# Reading a Tryptophan Synthase Interface, Swap by Swap

The target is bacterial tryptophan synthase, an enzyme that helps make tryptophan; the sequence may be one domain of it.

Target: MGKLGIYLLANYPTKETFLAAVWACQDLGVDFLEVGFAFSDPVADGDLLERASVEVLKRNSVDDFIESFREARTLFKRNIYLMTYSNIVYSPGFSGFIKRVAPLSGLILADLPLREISSFEKHLKGTTLIRFLTPESRAEDISSALRGAKGFIYFVSKRGTTGGAFGLDDETREKIARIRGKGVDVFIGFGIQGKADVETAFGAADGAIIGTKAVAELEHGIERFRDFLGSLRG

Starting binder, 75 residues: MTKKDVKKALRELFPDAKDEFSFAAIYIQRRALKVIGKQGSISKEEFREMFIESVEDFGLNVDNYKETLDKFLAQ

Predicted complex (target, then binder):
């Protein structure tokens, strides 16, 4: 049985609802969380997350996100990953930031290309940096990602056309199998909308990550979100 | 090119970015905005060069994007 991950945006739609969603994930047996911190200029995060990020930044500082992340960690007893952006690594306060959000299961830097990972690993002593691969990744890119990898490989899938169904062609399935054959867990993200997609992902990989869909369901309230979580395995 | 032009280009080059994260699009946008912050704008040739480099940095195949990029920048 594969591992199910849920993405949540810190303090969205509100801090209360975010924390209720974290608890719902714990209560309903979600295997890990990705908690995102909103940051400026979220143009390429998709329309929903762009709007959500603008809203949450109106009411919240980085300190507010850190406090809510720390509260989330008291509620959710399994792996929690922090998703943020690479510019934070270069900031003078990065060491202090990491201490305030530690312990982490891993750090996901959404805009960190594979070729820059080695230079960044020196700044991440004691913190696992999650690597990305895609269906377009070449064999040398896969080998590079696997050298020294810890945690999981975040396999970035896509829906194909706008509004198209999630699916994995044979070539993509073989790439995932090759990575898993090297003893590294693969979690598929992006484009996973519901139970059928989760089952497809579990057939090919070690886990599935529900991203924007989870945030969309939470916008409709905590009861809708809990019903959604229950539908993924039942 | 302005911030608005960059957003439009990235939505055409990464159509999934309308509805989902696109990590490559996020990376390219942030690089382009840094140039725009320093210079007021980014030229089409600067953006083309940055785009191609960024796609390679992410392990993506430039050939999948080149036609769309050329068409967008010819406008």
């Amino acid at each position: 049985m594969g591992k199910l991950g849920i993405y949540l945006l810190a303090n969205y739609p509100t801090k209360e609802t975010f924390l209720a969603a974290v608890w719902a994930c714990q209560d309903l047996g979600v295997d890990f969380l990705e908690v995102g911190f909103a940051f400026s200029d979220p143009v390429a995060d998709g329309d929903l997350l762009e709007r959500a990020s603008v809203e949450v930044l109106k009411r919240n500082s980085v300190d507010d996100f850190i406090e809510s992340f720390r509260e989330a960690r008291t509620l959710f007893k399994r792996n929690i990953y922090l998703m943020t952006y690479s510019n934070i690594v270069y900031s003078p306060g990065f060491s202090g930031f990491i201490k305030r959000v530690a312990p982490l299961s891993g750090l996901i830097l959404a805009d960190l290309p594979l070729r820059e990972i080695s230079s960044f690993e020196k700044h991440l002593k004691g913190t696992t940096l999650i690597r990305f691969l895609t269906p377009e990744s070449r064999a040398e890119d896969i080998s590079s990602a696997l050298r020294g990898a810890k945690g999981f490989i975040y396999f970035v899938s896509k829906r194909g056309t706008t509004g198209g169904a999630f699916g994995l062609d044979d070539e993509t399935r073989e790439k995932i199998a090759r990575i898993r054959g090297k003893g590294v867990d693969v979690f598929i993200g992006f484009g996973i909308q519901g139970k059928a997609d989760v089952e497809t992902a579990f057939g090919a990989a070690d886990g599935a990550i529900i991203g924007t869909k989870a945030v969309a369901e939470l916008e409709h309230g905590i009861e809708r979100f809990r019903d959604f979580l229950g539908s993924l395995r039942g | 090119m302005t911030k608005k032009d960059v957003k439009k280009a990235l939505r055409e080059l990464f159509p999934d970015a309308k509805d989902e994260f696109s990590f490559a699009a996020i990376y390219i946008q942030r690089r382009a905005l840094k140039v725009i912050g320093k210079q007021g704008s980014i030229s089409k040739e600067e953006f083309r060069e940055m785009f191609i480099e960024s796609v390679e940095d992410f392990g993506l195949n430039v050939d999948n994007y080149k036609e769309t990029l050329d068409k967008f920048l010819a406008q």

The site on the target mixes surfaces. Strand residues M83, F132 and Y154 offer a greasy floor, with F190 nearby. Acidic residues D47, E50, D111, E116 and E136 surround it, and R159 adds positive charge. The binder lays helix 2 across the middle, with the preceding loop on one side and helices 3 and 4 on the other.

Every structure here is computed, and each effect described is a model's score of a predicted interface, not a laboratory measurement. Each variant is compared with the incumbent, the best design so far.

## Helix 2 over the strand floor

Q: What happens with A17L/R30F, one swap in the loop before helix 2 and one on the helix itself?

A: Predicted affinity falls, and the incumbent stays. R30 starts with a salt bridge to target D111 and an H-bond to N87. F30 packs on S40, Y85 and D111 but has neither polar contact, probably because phenylalanine carries no charge. L17 packs on A44, while A17's backbone H-bond with G46 disappears.

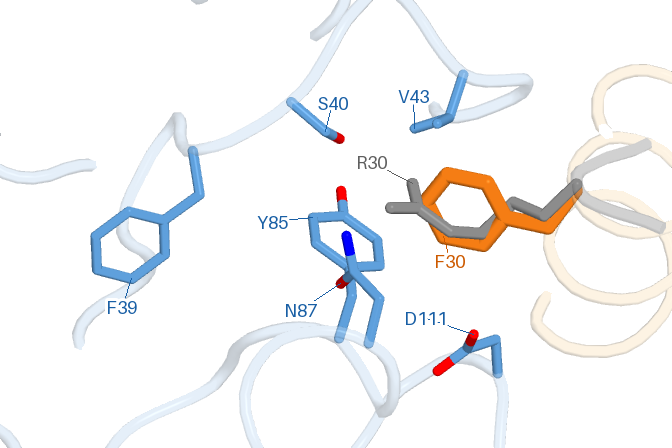
Binder swap R30F, with the old side chain gray, the new one orange and target residues including Y85, N87 and D111 blue. In every panel, a dashed line is a polar contact in that particular model; the text goes by what most predictions agree on, which may be fewer bonds.

Q: How does K7S/F23M fare, pairing a helix 1 swap with one at the center of helix 2?

A: The effect is negative in the prediction, so the incumbent is kept. K7 packs on target V43 and forms a salt bridge with E50; S7 has no steady contact. M23 still packs on A110, F132 and V156 but loses M83 and F190. The shorter, uncharged serine plausibly costs the link to E50, though the pair can't be separated.

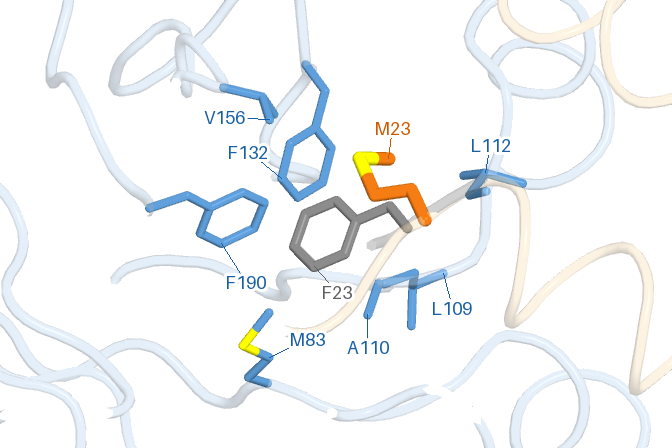
Binder swap F23M beside target residues M83, F132 and F190.

Q: And F23H/Q29A, two swaps on helix 2?

A: This variant is predicted to stabilize the complex, and it becomes the incumbent, carrying H23 and A29. H23 gives up M83 and F190 but keeps A110, F132 and V156, and adds an H-bond to the backbone of A110. A ring that is both aromatic and polar may suit this spot. A29 still packs on V43, without Q29's H-bond to the backbone of D41. Which swap matters more is unresolved.

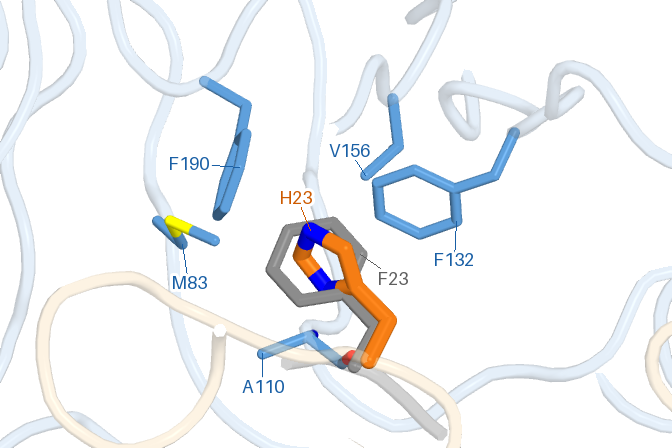
Binder swap F23H beside target residues A110, F132 and V156.

## The loop at 60, the loop at 21 and helix 1

Q: What does A29Q/L60R do, restoring glutamine on helix 2 and placing arginine in the loop after helix 3?

A: Predicted affinity drops sharply, and the incumbent holds. R60 gains a salt bridge with target E136 but loses L60's packing on T134. Q29 packs on V43, just as A29 does. These local changes don't explain so large a fall; elsewhere, K3 and K18 lose salt bridges with D41 and D47.

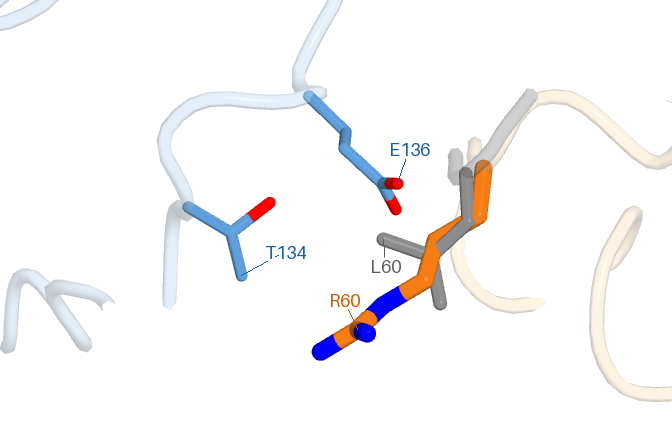
Binder swap L60R beside target residues T134 and E136.

Q: Does F21L/N64P change much, with one swap in the loop before helix 2 and the other on helix 4?

A: Yes, it is predicted to destabilize the complex strongly, so nothing carries forward. F21 packs on target Y7, D45, L49 and M83, whereas L21 keeps only D45 and L49. N64's H-bond to E136 vanishes with P64, whose side chain has no polar group to replace it. Y65 also loses its H-bond to E136.

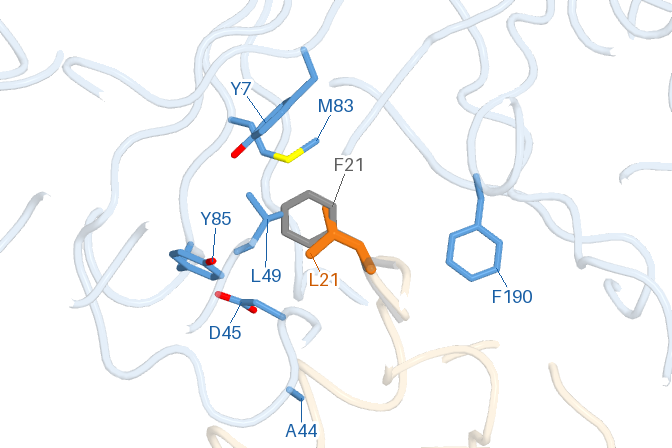
Binder swap F21L beside target residues Y7, D45, L49 and M83.

Q: What of R11K/L60G, a like-charged swap on helix 1 joined to a glycine in the loop at 60?

A: The predicted effect is strongly negative, and the incumbent remains. R11 bridges both D47 and E50 on the target; K11 bridges only D47. G60 hardly meets E136 and loses T134, as expected for a residue with no side chain to pack.

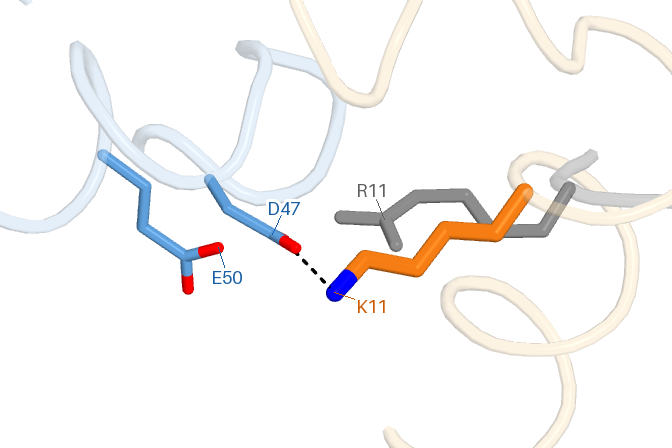
Binder swap R11K beside target residues D47 and E50.

## Loop 22 and helix 3

Q: How does S22D/F58I turn out, with a new acid just before helix 2 and a smaller apolar residue on helix 3?

A: Predicted affinity rises, making this the incumbent, now with D22 and I58. The contacts at the swapped positions don't account for it: D22 only grazes target V156, and I58 packs on P113 but not L112, which F58 also touches. Elsewhere, E20 gains a salt bridge with R159 and an H-bond to the backbone of G191, which may contribute.

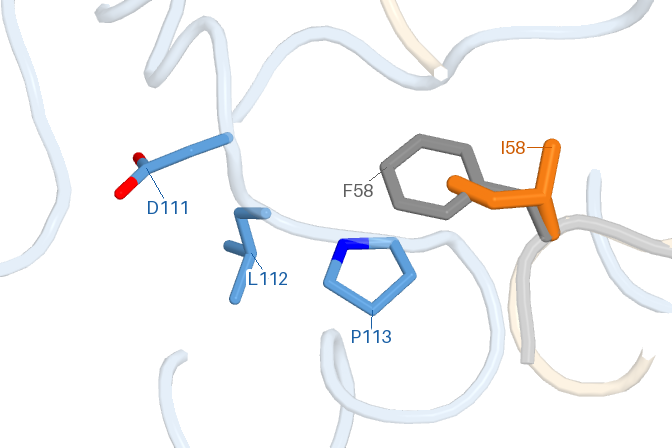
Binder swap F58I beside target residues D111, L112 and P113.

## Position 23 and its neighbors

Q: Can E20D/H23Y, a shorter acid in the loop and a different aromatic on helix 2, match the incumbent?

A: It is predicted to destabilize the complex by a wide margin. In the incumbent, H23 H-bonds to the backbone of target A110 and packs on D111, L112 and F132. Y23 packs on F132, T134 and V156 but lacks that H-bond. D20 keeps its H-bond to the backbone of G191 and loses the salt bridge with R159, perhaps because aspartate is shorter.

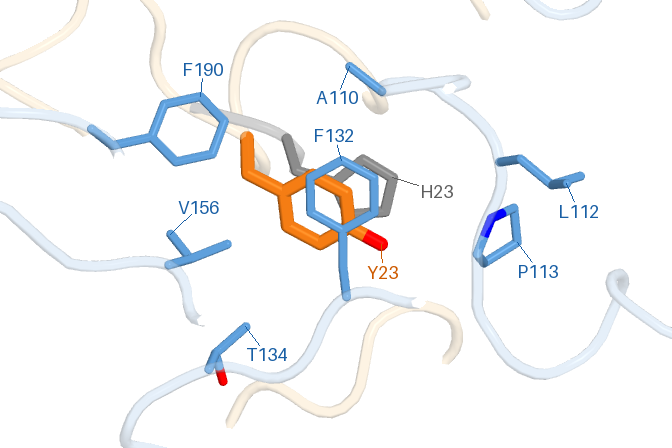
Binder swap H23Y beside target residues A110, F132, T134 and V156.

Q: What if phenylalanine returns to position 23 alongside an arginine in the loop at 61, as H23F/N61R?

A: Predicted affinity falls steeply, leaving the incumbent in place. F23 packs broadly on the target, from M83 to F190, but cannot make H23's side-chain H-bond, a likely part of the cost. R61 adds contacts with E136 yet sits near like-charged K175. D16, D19 and E20 all lose salt bridges with R159.

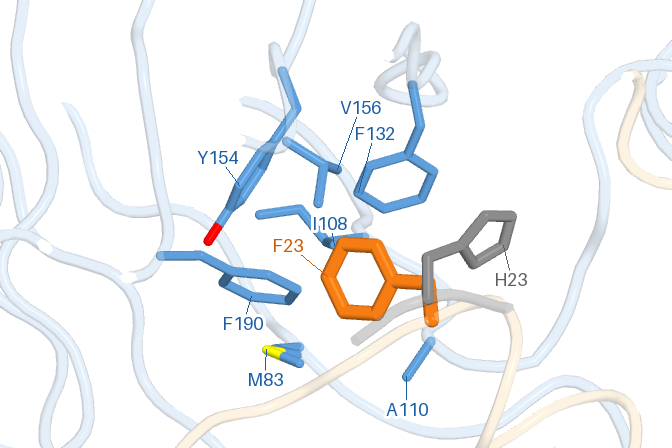
Binder swap H23F beside target residues M83, A110, F132 and F190.

Q: What does K7Q/H23K do, removing a charge from helix 1 and adding one to helix 2?

A: The predicted effect is strongly negative, and neither swap is kept. K23 H-bonds to the backbones of target A110 and L112, but of H23's packing only F132 remains. Lysine has the polarity without the aromatic ring, which may be what is missing. Q7 exchanges K7's salt bridge with E50 for an H-bond.

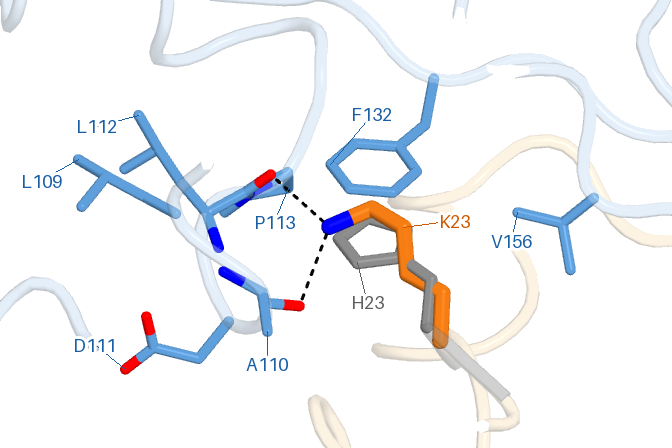
Binder swap H23K beside target residues A110, L112 and F132.

## Helices 2 and 3 against the 110s loop

Q: How does Y27W/I58K compare, with a bulkier aromatic on helix 2 and a charge on helix 3?

A: Far worse in prediction, so the incumbent stands. W27 still packs on target D111 and P113 but loses Y27's H-bond to E116, consistent with the loss of tyrosine's hydroxyl. K58 keeps P113 and adds an H-bond to the backbone of L112, while F21 loses packing on F132, Y154 and V156.

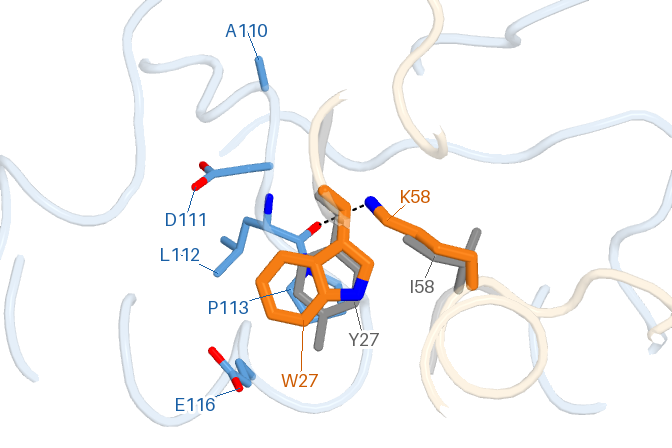
Binder swaps Y27W and I58K beside target residues D111, P113 and E116.

Q: And H23L/R30Q, two uncharged replacements on helix 2?

A: Predicted affinity falls sharply, and the incumbent is unchanged. L23 packs on target A110, F132 and V156, but its apolar side chain can't replace H23's H-bond. Q30 touches the same F39, Y85 and D111 as R30, so the contacts don't show what that swap costs, if anything.

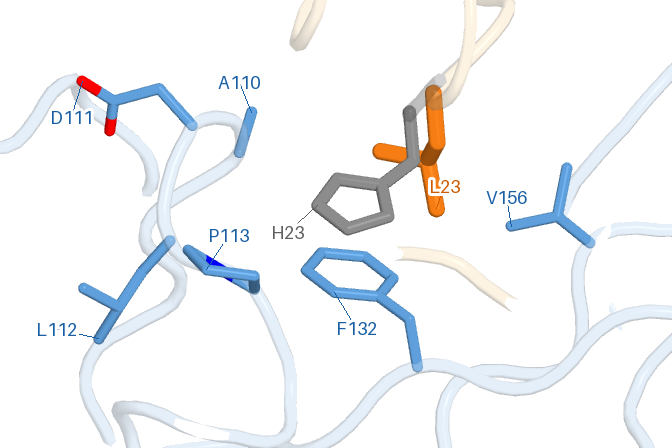
Binder swap H23L beside target residues A110, L112, F132 and V156.

## Loop anchors and their partners

Q: Is F21V/N64H tolerated, with a small apolar residue in the loop and a ring on helix 4?

A: Not in the prediction: the complex is destabilized, and the incumbent is retained. F21 now packs on target M83, A110, F132, Y154 and V156, while V21 makes only glancing contacts, probably because it is much smaller. H64 keeps N64's H-bond to E136 and adds packing there.

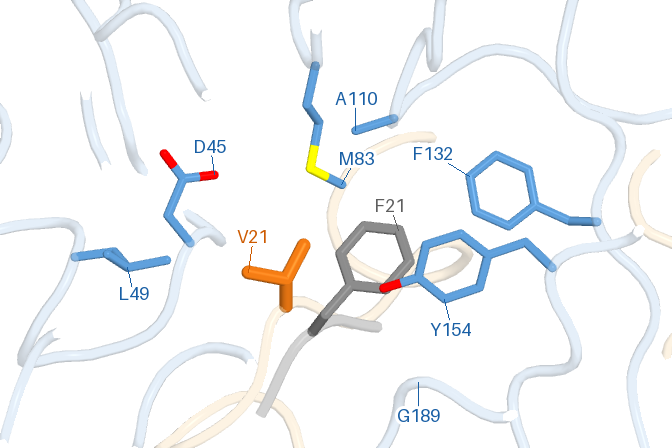
Binder swap F21V beside target residues M83, A110, F132 and Y154.

Q: What follows from D16S/N61A, which trims two loop residues?

A: The predicted effect is negative, so both original residues stay. D16 has a salt bridge, packing and a backbone H-bond at target R159; S16 instead H-bonds to S157. Losing the negative charge is a plausible cost. A61 only brushes E136, and N61's backbone H-bond to that residue is gone.

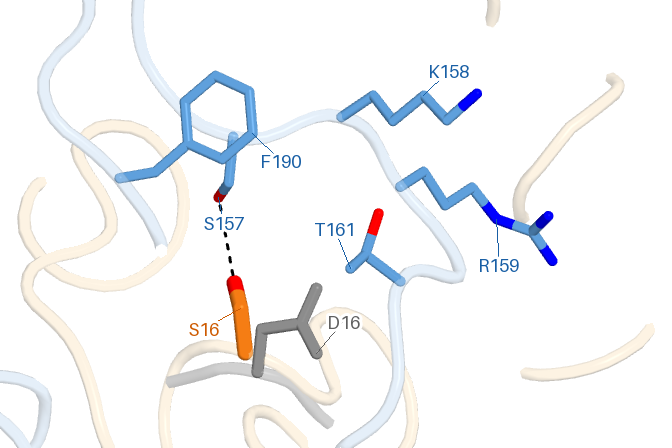
Binder swap D16S beside target residues S157, R159 and F190.

Q: How does R11Q/H23F do, neutralizing helix 1 and again placing phenylalanine on helix 2?

A: It is predicted to destabilize the complex severely, and the incumbent survives. Q11 scarcely touches target D47, where R11 has a salt bridge, as the missing charge would suggest. F23 regains wide packing, including M83 and Y154, but not the H-bond to the backbone of A110.

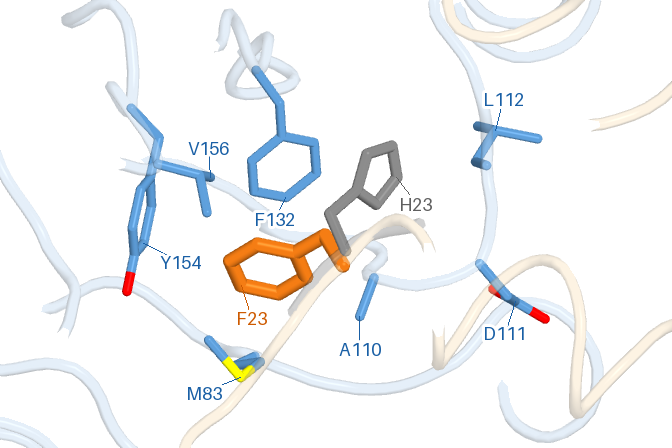
Binder swap H23F beside target residues M83, A110, F132 and Y154.

Q: What about E20D/R30Y, a shorter acid in the loop and an aromatic on helix 2?

A: Predicted affinity falls, and the incumbent is kept. D20 holds on to target F190 and the backbone of G191 and gains an H-bond to T212, but loses the salt bridge with R159, possibly for want of length. Y30 packs on F39, Y85 and D111, the same residues as R30.

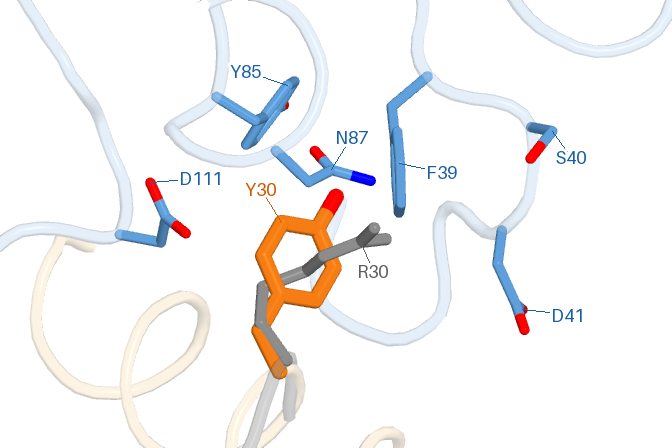
Binder swap R30Y beside target residues F39, Y85 and D111.

## The outer faces of helices 2, 3 and 4

Q: What does Y27F/Y65D do, removing a hydroxyl from helix 2 and an aromatic from helix 4?

A: The complex is predicted to be much less stable, so neither swap carries forward. F27 keeps its packing on target D111 and P113 but, without the hydroxyl, has no H-bond to E116. D65 trades its H-bond and packing at E136 for a salt bridge with R159, while D16 loses its own contacts with R159.

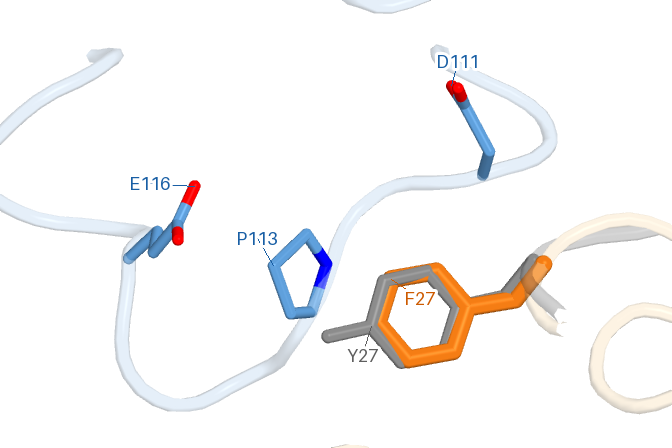
Binder swap Y27F beside target residues D111, P113 and E116.

Q: Finally, how does A29R/D57E fare, with a long basic residue on helix 2 and a longer acid on helix 3?

A: The predicted effect is negative, and the incumbent stays. R29 keeps V43 and adds a salt bridge with target E50. E57 loses D57's packing on P113 and still sits near like-charged E116. K3 and K7 also lose packing on V43, so the new salt bridge may not repay what goes missing.

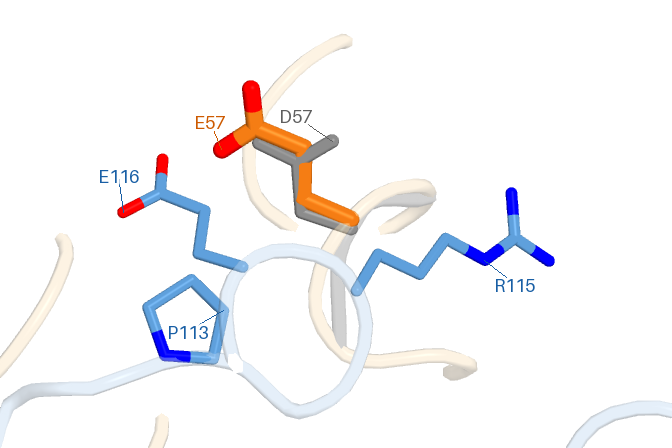
Binder swap D57E beside target residues P113, R115 and E116.

## What this target wants from a binder

The overall best is the S22D/F58I variant, which also carries F23H and Q29A. Its predicted gain over the start is large.

Final binder: MTKKDVKKALRELFPDAKDEFDHAAIYIARRALKVIGKQGSISKEEFREMFIESVEDIGLNVDNYKETLDKFLAQ

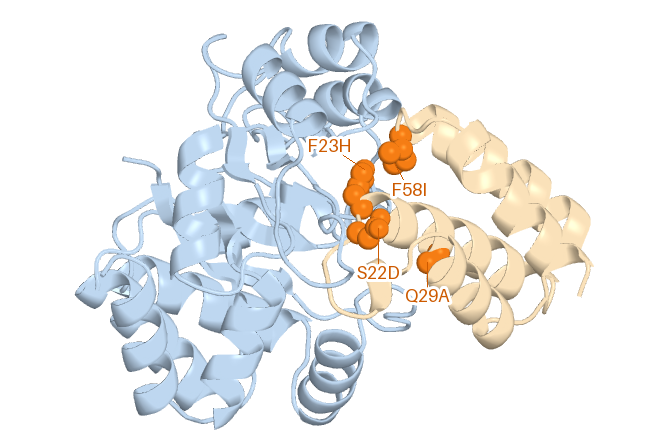
The whole final complex, with the target pale blue, the binder pale orange and the side chains that differ from the start as orange spheres.

Every variant pairs two swaps, so these lessons are what the predictions favor, not proven single effects. Whether any of these designs binds is unknown.

Position 23 gives the most consistent lesson. The predictions favor histidine, which combines an aromatic ring with an H-bond to the backbone of A110; phenylalanine, tyrosine, leucine, methionine and lysine all appear in losing variants. At 21, a large aromatic is favored over leucine or valine to cover the greasy floor. At 27, tyrosine both packs on P113 and H-bonds to E116, which neither tryptophan nor phenylalanine does.

Around that center, charge should match the target. Arginine at 11 and lysine at 7 face D47 and E50, while acids at 16 and 20 face R159, with glutamate preferred to aspartate at 20. Arginine at 30 also outlasts its replacements, though the contacts don't fully say why.

At the far edge, leucine at 60 packs on T134 and E136, and N64 and Y65 H-bond to E136. Avoid glycine or arginine at 60 and proline at 64. Alanine at 29 and isoleucine at 58 belong to the best design, but their separate contributions remain open, as does that of D22. A new salt bridge or H-bond is no guarantee of a gain: several losing variants add one while giving up packing or an existing polar contact.